The target is a DUF397 domain-containing protein.

Target sequence: MADIPPNLDWVRAAPEDAEGPGPWIEIAFGEGDDGEAPVYIRETNDPDNVVTTNRRKWDAFVLGVQAGEFDHFVEGLEDAENSAP

Starting nanobody, numbered sequentially along the chain: QVQLQESGGGLVQSGGSLRLSCAASRNVSAYLFLGWYRQAPGNQRELVASILNSGTIYYVDSVKGRFTISRDIAENTVYLQMNSLNPEDTAVYYCKGVLFEGSALYSYWGKGTQVTVSS

In silico complex, binder last:
């Protein structure tokens, strides 16, 4: 397993104005634009514990969210245009 | 707090073009995806196009080749360029995004923008 690149552009998958210590999910996309390109996932409370997957698997998860396959985990469906907790 | 706001709708003749904008209040890269949906009267809201946070883009078959989704991270905006419009494209177009807050997923919809294509 290759080491995690040191210069990843970690993006917090949360509103930037969300306050508090977290935990927050952060995602970084490695080099490449094909399905084998690495995708890195961590929590801000444990940032040294990085899960590595690839673009094909990550995109499949996101498409599942888009299709409503995870709606029981999604807040604010249907009526929310400004309903953050 | 988190808001998505559509603009760019209007009345256009068949064969015409419109460009829709979805302005996010903050960082568009934080969304797992941002997508355009539309709802014509009497129909269910349906996906039109989406851009995933990886950069991957998807279109439904009925708009492929006519519509182009794009993302401008510096402007925190997602666009839908709509060309070769026909009356069946008439609908309210909505922007939707989903992101994490903590370990939970949250969805946000814009208020919608009306697109009307006259024959």
């Amino acid at each position: 397993m290759a080491d995690i690149p040191p210069n990843l552009d970690w993006v917090r998958a949360a509103p930037e104005d969300a306050e508090g210590p977290g935990p927050w999910i952060e995602i970084a996309f490695g080099e490449g634009d094909d399905g084998e390109a690495p995708v890195y996932i961590r929590e801000t409370n444990d940032p040294d514990n990085v899960v590595t997957t690839n673009r094909r698997k990550w995109d499949a998860f996101v498409l599942g969210v888009q299709a409503g396959e995870f709606d029981h985990f999604v807040e604010g469906l249907e009526d929310a245009e400004n309903s953050a907790p | 707090q988190v808001q998505l706001q559509e603009s760019g709708g209007g009345l256009v003749q068949s064969g015409g073009s419109l460009r829709l904008s979805c302005a996010a209040s903050r960082n568009v890269s934080a969304y797992l995806f941002l997508g355009w949906y539309r709802q014509a009267p009497g129909n269910q809201r349906e996906l039109v196009a989406s851009i995933l946070n990886s950069g991957t883009i998807y279109y439904v078959d009925s708009v492929k080749g006519r519509f182009t989704i794009s993302r401008d991270i510096a402007e925190n905006t997602v666009y839908l360029q709509m060309n070769s419009l026909n009356p069946e494209d008439t609908a309210v177009y909505y922007c939707k995004g989903v992101l994490f807050e903590g370990s939970a997923l949250y969805s946000y919809w814009g208020k919608g923008t009306q697109v009307t294509v006259s024959s």

Every structure and outcome here is a computed prediction, untested by experiment.

## Candidate 1

We begin with nanobody mutations N27->I, S50->T, F100->Y and Y108->M, and predicted affinity decreases sharply. In the starting design, our first reference, N27 and S50 hydrogen-bond to target E16 and Q66, while F100 rests against target A13, I25 and F61. A hydroxyl may suit that greasy patch poorly, but the mutant cannot be placed reliably enough to tell.

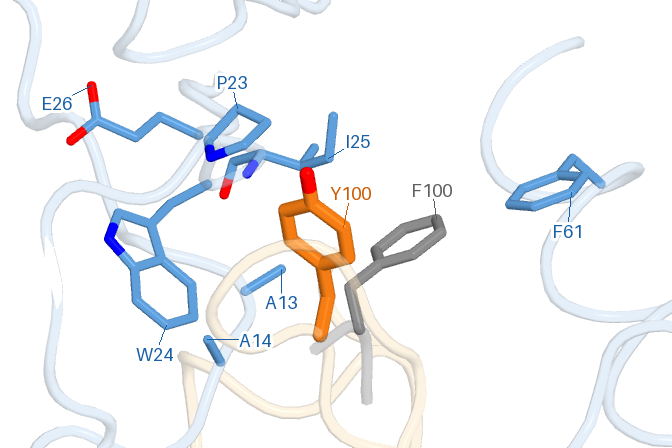
F100->Y overlaid on the reference pose near target A13, I25 and F61, with the old side chain gray, the new orange and the target blue. Throughout, dashed lines are the polar contacts of just the one model drawn; only those that persist from model to model count as bonds in the text.

## Candidate 2

With F33->R, N53->S, S54->M and T56->M, the modelled interaction gets much weaker. F33, in CDR1, normally covers V62, V65 and Q66 on a target helix, and the CDR2 residues S54 and T56 hydrogen-bond to target D59. No clear pose emerges, plausibly because arginine brings charge to the valines and methionine lacks a hydroxyl.

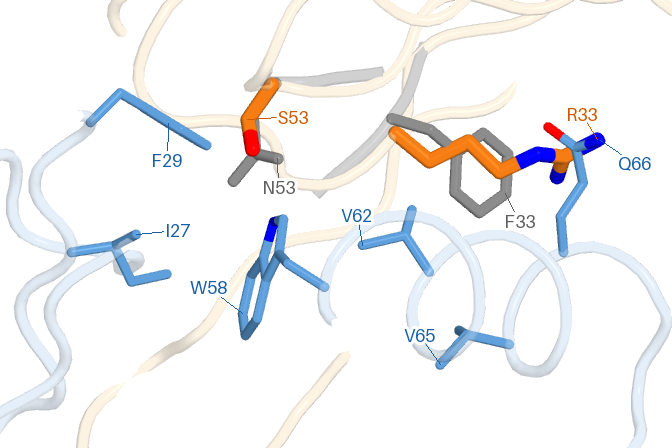
F33->R and N53->S overlaid on the reference pose, with target F29, W58, V62 and Q66.

## Candidate 3

L52->A, T56->K and A104->D give what is expected to be a far weaker binder. Its placement is uncertain, but alanine probably cannot fill L52's place against target D59, V62 and L63. Lysine at 56 may also repel target R55, one of the threonine's hydrogen-bond partners.

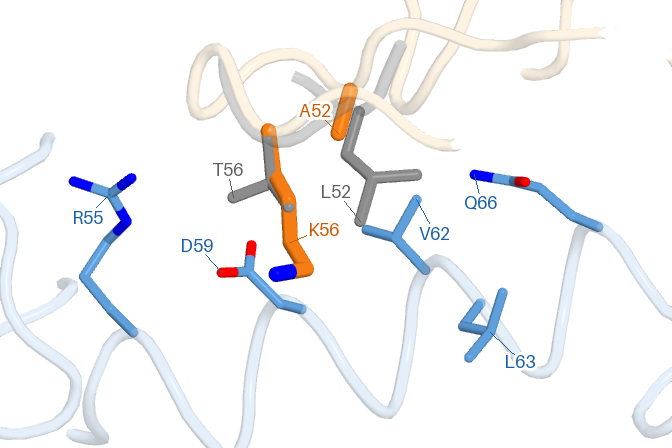
L52->A and T56->K beside target R55, D59, V62 and L63.

## Candidate 4

The combination Y58->H, V98->L and Y108->P underperforms in silico. In the reference, Y58 touches target L63, V98 touches target V65, and Y108 has no steady partner. Proline might distort the end of CDR3, though the new contacts remain unresolved.

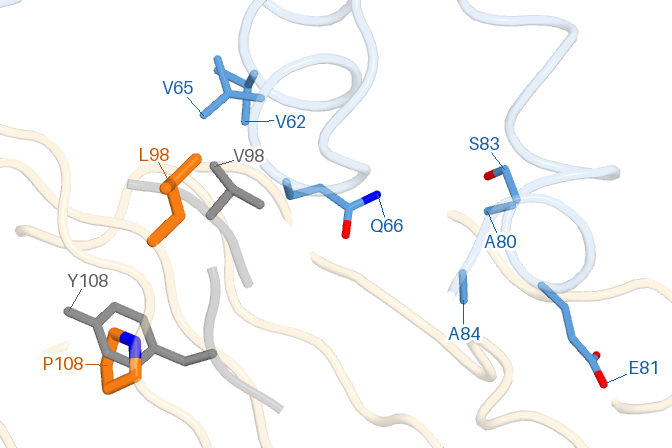
V98->L and Y108->P with target V65, Q66, S83 and A84.

## Candidate 5

Next come V98->I, L105->E and Y106->F, all in CDR3, and predicted affinity decreases greatly. L105 lies against target V65 and V74 and pairs its backbone with target E75. We have no dependable pose for the mutant, but burying glutamate between valines would likely be costly.

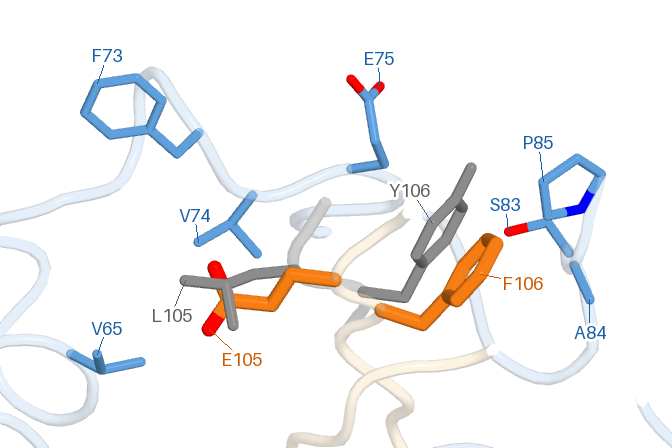
L105->E and Y106->F overlaid on the reference pose near target V65, V74 and E75.

## Candidate 6

With S29->R, F33->Y, A104->P and S107->A, predicted affinity increases. R29 keeps serine's contact with target V11 and adds a salt bridge to target D9. Y33 preserves the ring's packing along the helix, and P104 meets target F73, where alanine had no steady partner.

A107 retains the backbone hydrogen bond to target E75 and now touches target L77. The charge pair and extra nonpolar packing may both help, though we cannot divide the credit. This becomes the reference.

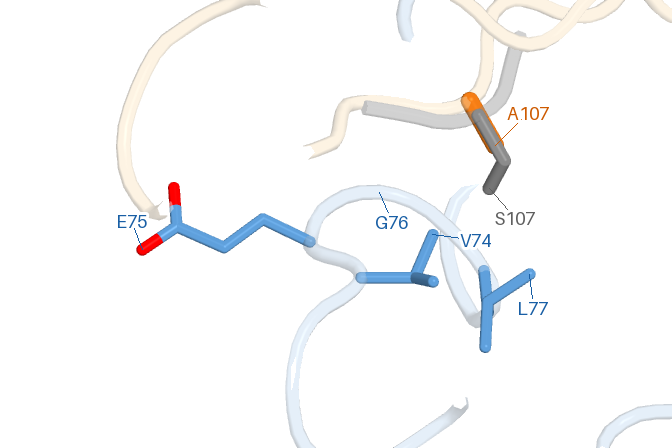
S107->A beside target V74, E75, G76 and L77.

## Candidate 7

Adding Y33->H, S50->D, S54->Y and Y108->V makes the modelled interaction far weaker, with no settled pose. S54 sits against target F29 and R55 while bonding to target D59, an arrangement tyrosine is probably too large to reproduce. Histidine may also cover the target's valines less well than Y33.

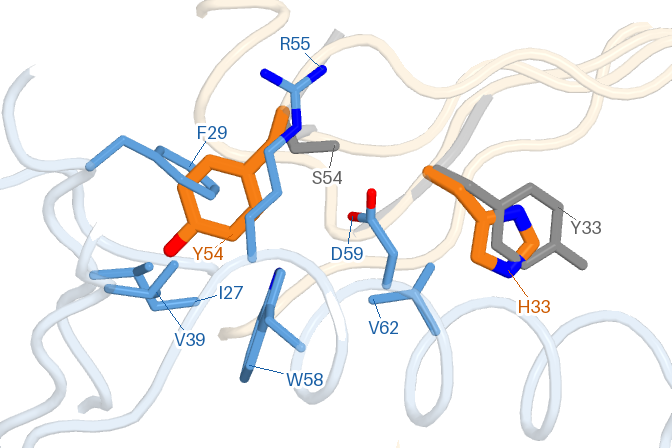
Y33->H and S54->Y overlaid on the reference pose, with target F29, R55, D59 and V62.

## Candidate 8

S54->L, L99->M and F100->V together underperform by a wide margin in silico. Here we can inspect the new contacts. L54 gains packing against target W58 but gives up serine's hydrogen bond to target D59. M99 loses target P15, and V100 keeps target A13 and I25 but no longer reaches W58 or F61. The added packing apparently cannot repay these losses.

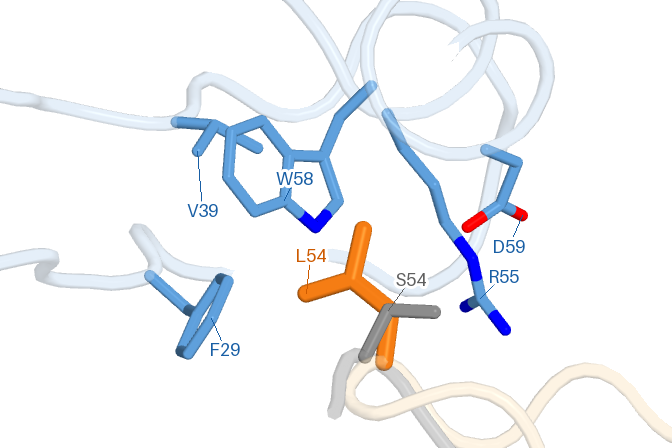
S54->L among target F29, R55, W58 and D59.

## Candidate 9

After N53->I, Y58->P and Y106->R, the modelled interaction gets stronger. I53 stays against target F29 and trades asparagine's hydrogen bond to target W58 for packing, a plausible fit for a nonpolar side chain beside aromatic rings. P58 touches target L63, which Y58 no longer steadily does in the reference. R106 keeps target E75 but loses G76. All three mutations carry forward.

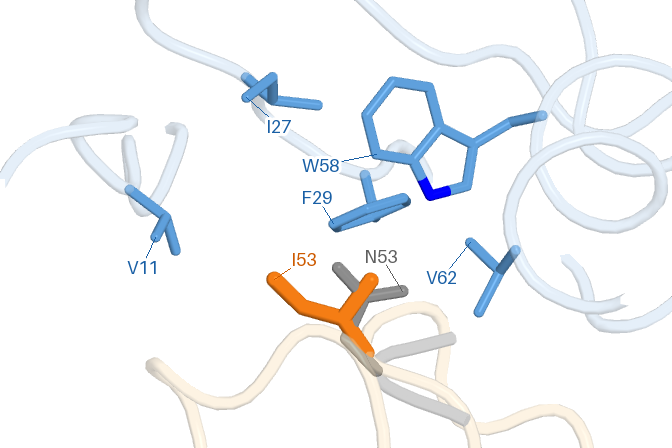
N53->I near target I27, F29 and W58.

## Candidate 10

Now take S50->A, I53->V and S103->G: predicted affinity decreases steeply. The serines hydrogen-bond to target Q66 and E75, and both hydroxyls disappear, while valine offers less surface to target F29 and W58. Any of these could matter, since the mutant's position is unclear.

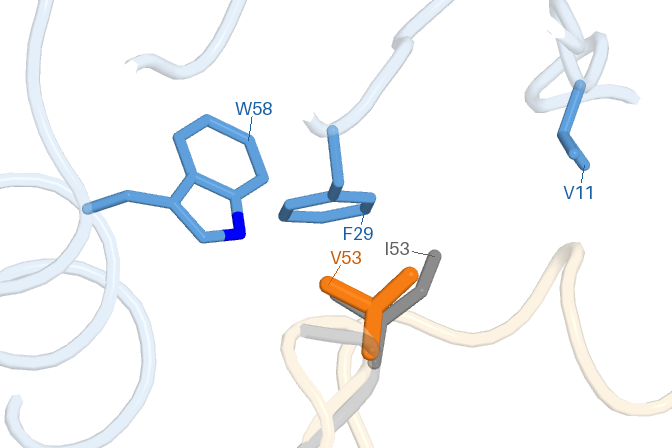
I53->V near target V11, F29 and W58.

## Candidate 11

The candidate carrying S54->R, G55->L and P104->E is expected to be a much weaker binder. Lacking a trustworthy pose, we reason from the reference. Arginine would put positive charge beside target R55, leucine adds bulk where glycine only grazes that residue, and glutamate replaces proline's nonpolar ring against target F73.

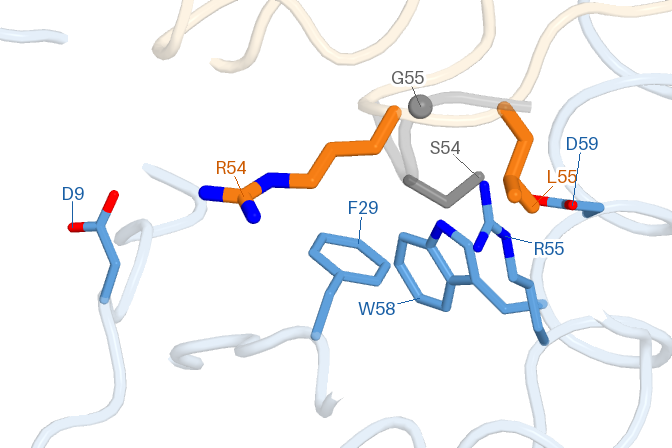
S54->R and G55->L overlaid on the reference pose beside target F29, R55 and D59.

## Candidate 12

With Y33->Q, S54->K and F100->R, the modelled interaction weakens greatly, and the geometry is left in doubt. Y33's ring is gone from target V62 and Q66, and F100's from target A13 and A14. Lysine could in principle pair with target D59, but neighbouring R55 may oppose it.

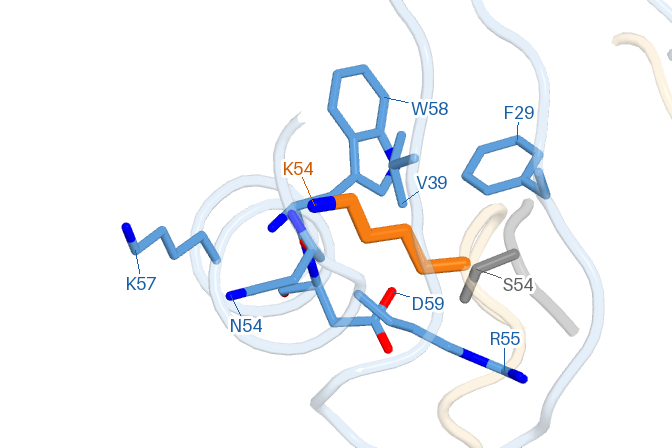
S54->K overlaid on the reference pose near target R55, W58 and D59.

## Candidate 13

L32->V, S54->I, T56->K and L105->M underperform heavily in silico. Valine shortens the side chain that reaches target V62 and V65, and both CDR2 hydroxyls facing target D59 vanish. Those losses are likely contributors, although no reliable new contacts confirm it.

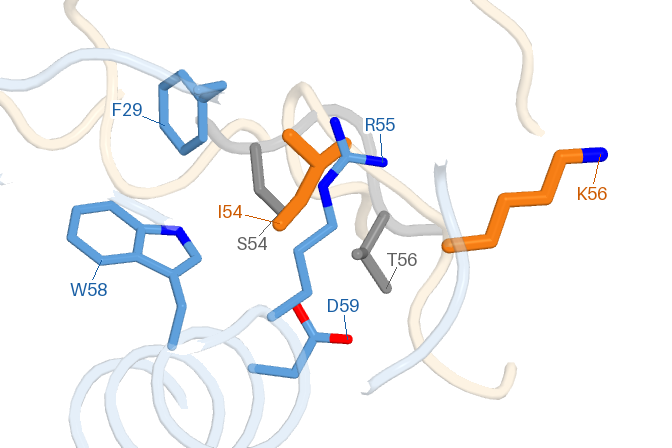
S54->I and T56->K with target F29, R55, W58 and D59.

## Candidate 14

For R26->L, L32->V, F100->L and A107->L, predicted affinity decreases markedly. Leucine cannot keep R26's salt bridge to target E16, and at 107 it may crowd the backbone pairing with target E75. Positions 32 and 100 also lose packing surface. The pose is too uncertain to separate these effects.

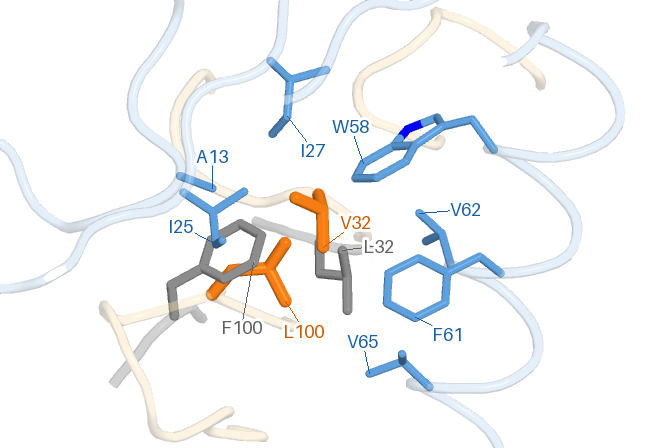
F100->L and L32->V near target A13, F61, V62 and V65.

## Candidate 15

L32->M, S50->A, T56->A and A107->R yield what is expected to be a far weaker binder, with no well-defined placement. The alanines remove hydroxyls that serve target Q66, R55 and D59, which suggests that small size alone is insufficient there. Arginine may also be too bulky at 107.

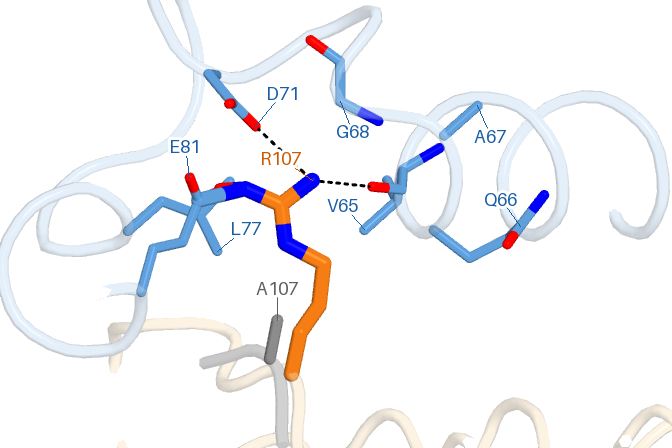
A107->R with target D71, L77 and E81.

## Candidate 16

The combination Y31->F, L99->T and R106->G outperforms the reference in silico. Positions 31 and 99 have no steady target contact before or after, and G106 only brushes target V74 and E75, whereas arginine packs against E75.

Elsewhere, binder N27 and E101 gain hydrogen bonds to target E16, but R26 loses its salt bridge and E101 approaches the like-charged target D17. The contacts do not clearly explain the gain. These mutations are kept.

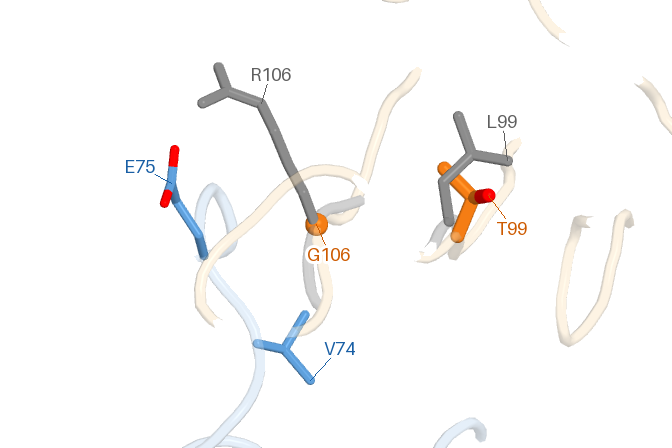
R106->G and L99->T with target V74 and E75.

## What this target wants

Candidate 16 is the best design overall and is expected to be a much stronger binder than the start. It carries S29->R, Y31->F, F33->Y, N53->I, Y58->P, L99->T, A104->P, Y106->G and S107->A.

Final sequence: QVQLQESGGGLVQSGGSLRLSCAASRNVRAFLYLGWYRQAPGNQRELVASILISGTIPYVDSVKGRFTISRDIAENTVYLQMNSLNPEDTAVYYCKGVTFEGSPLGAYWGKGTQVTVSS

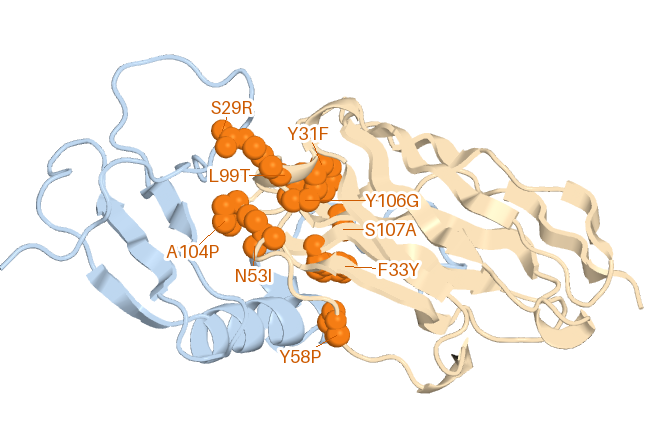
The final complex, with the target pale blue, the binder pale orange and side chains that differ from the start as orange spheres.

Because mutations always arrive in groups, each preference is an inference. Along the target helix, the predictions favor nonpolar cover for V62 and its neighbours: leucines at binder positions 32 and 52, and phenylalanine or tyrosine at 33. They favor isoleucine at 53 against target F29 and W58, and small hydroxyl side chains nearby, with S50 facing target Q66, and S54 and T56 facing target D59.

In CDR3, they favor F100 beside target A13, P104 against target F73, and L105 and A107 pairing their backbones with target E75. In CDR1, R29 offers a partner for target D9.

The changes to avoid are those that appear only in candidates with lower predicted affinity: replacing binder L32, S50, S54, T56 or F100, putting arginine, histidine or glutamine at 33, placing acids at 104 or 105, and adding bulk at 107.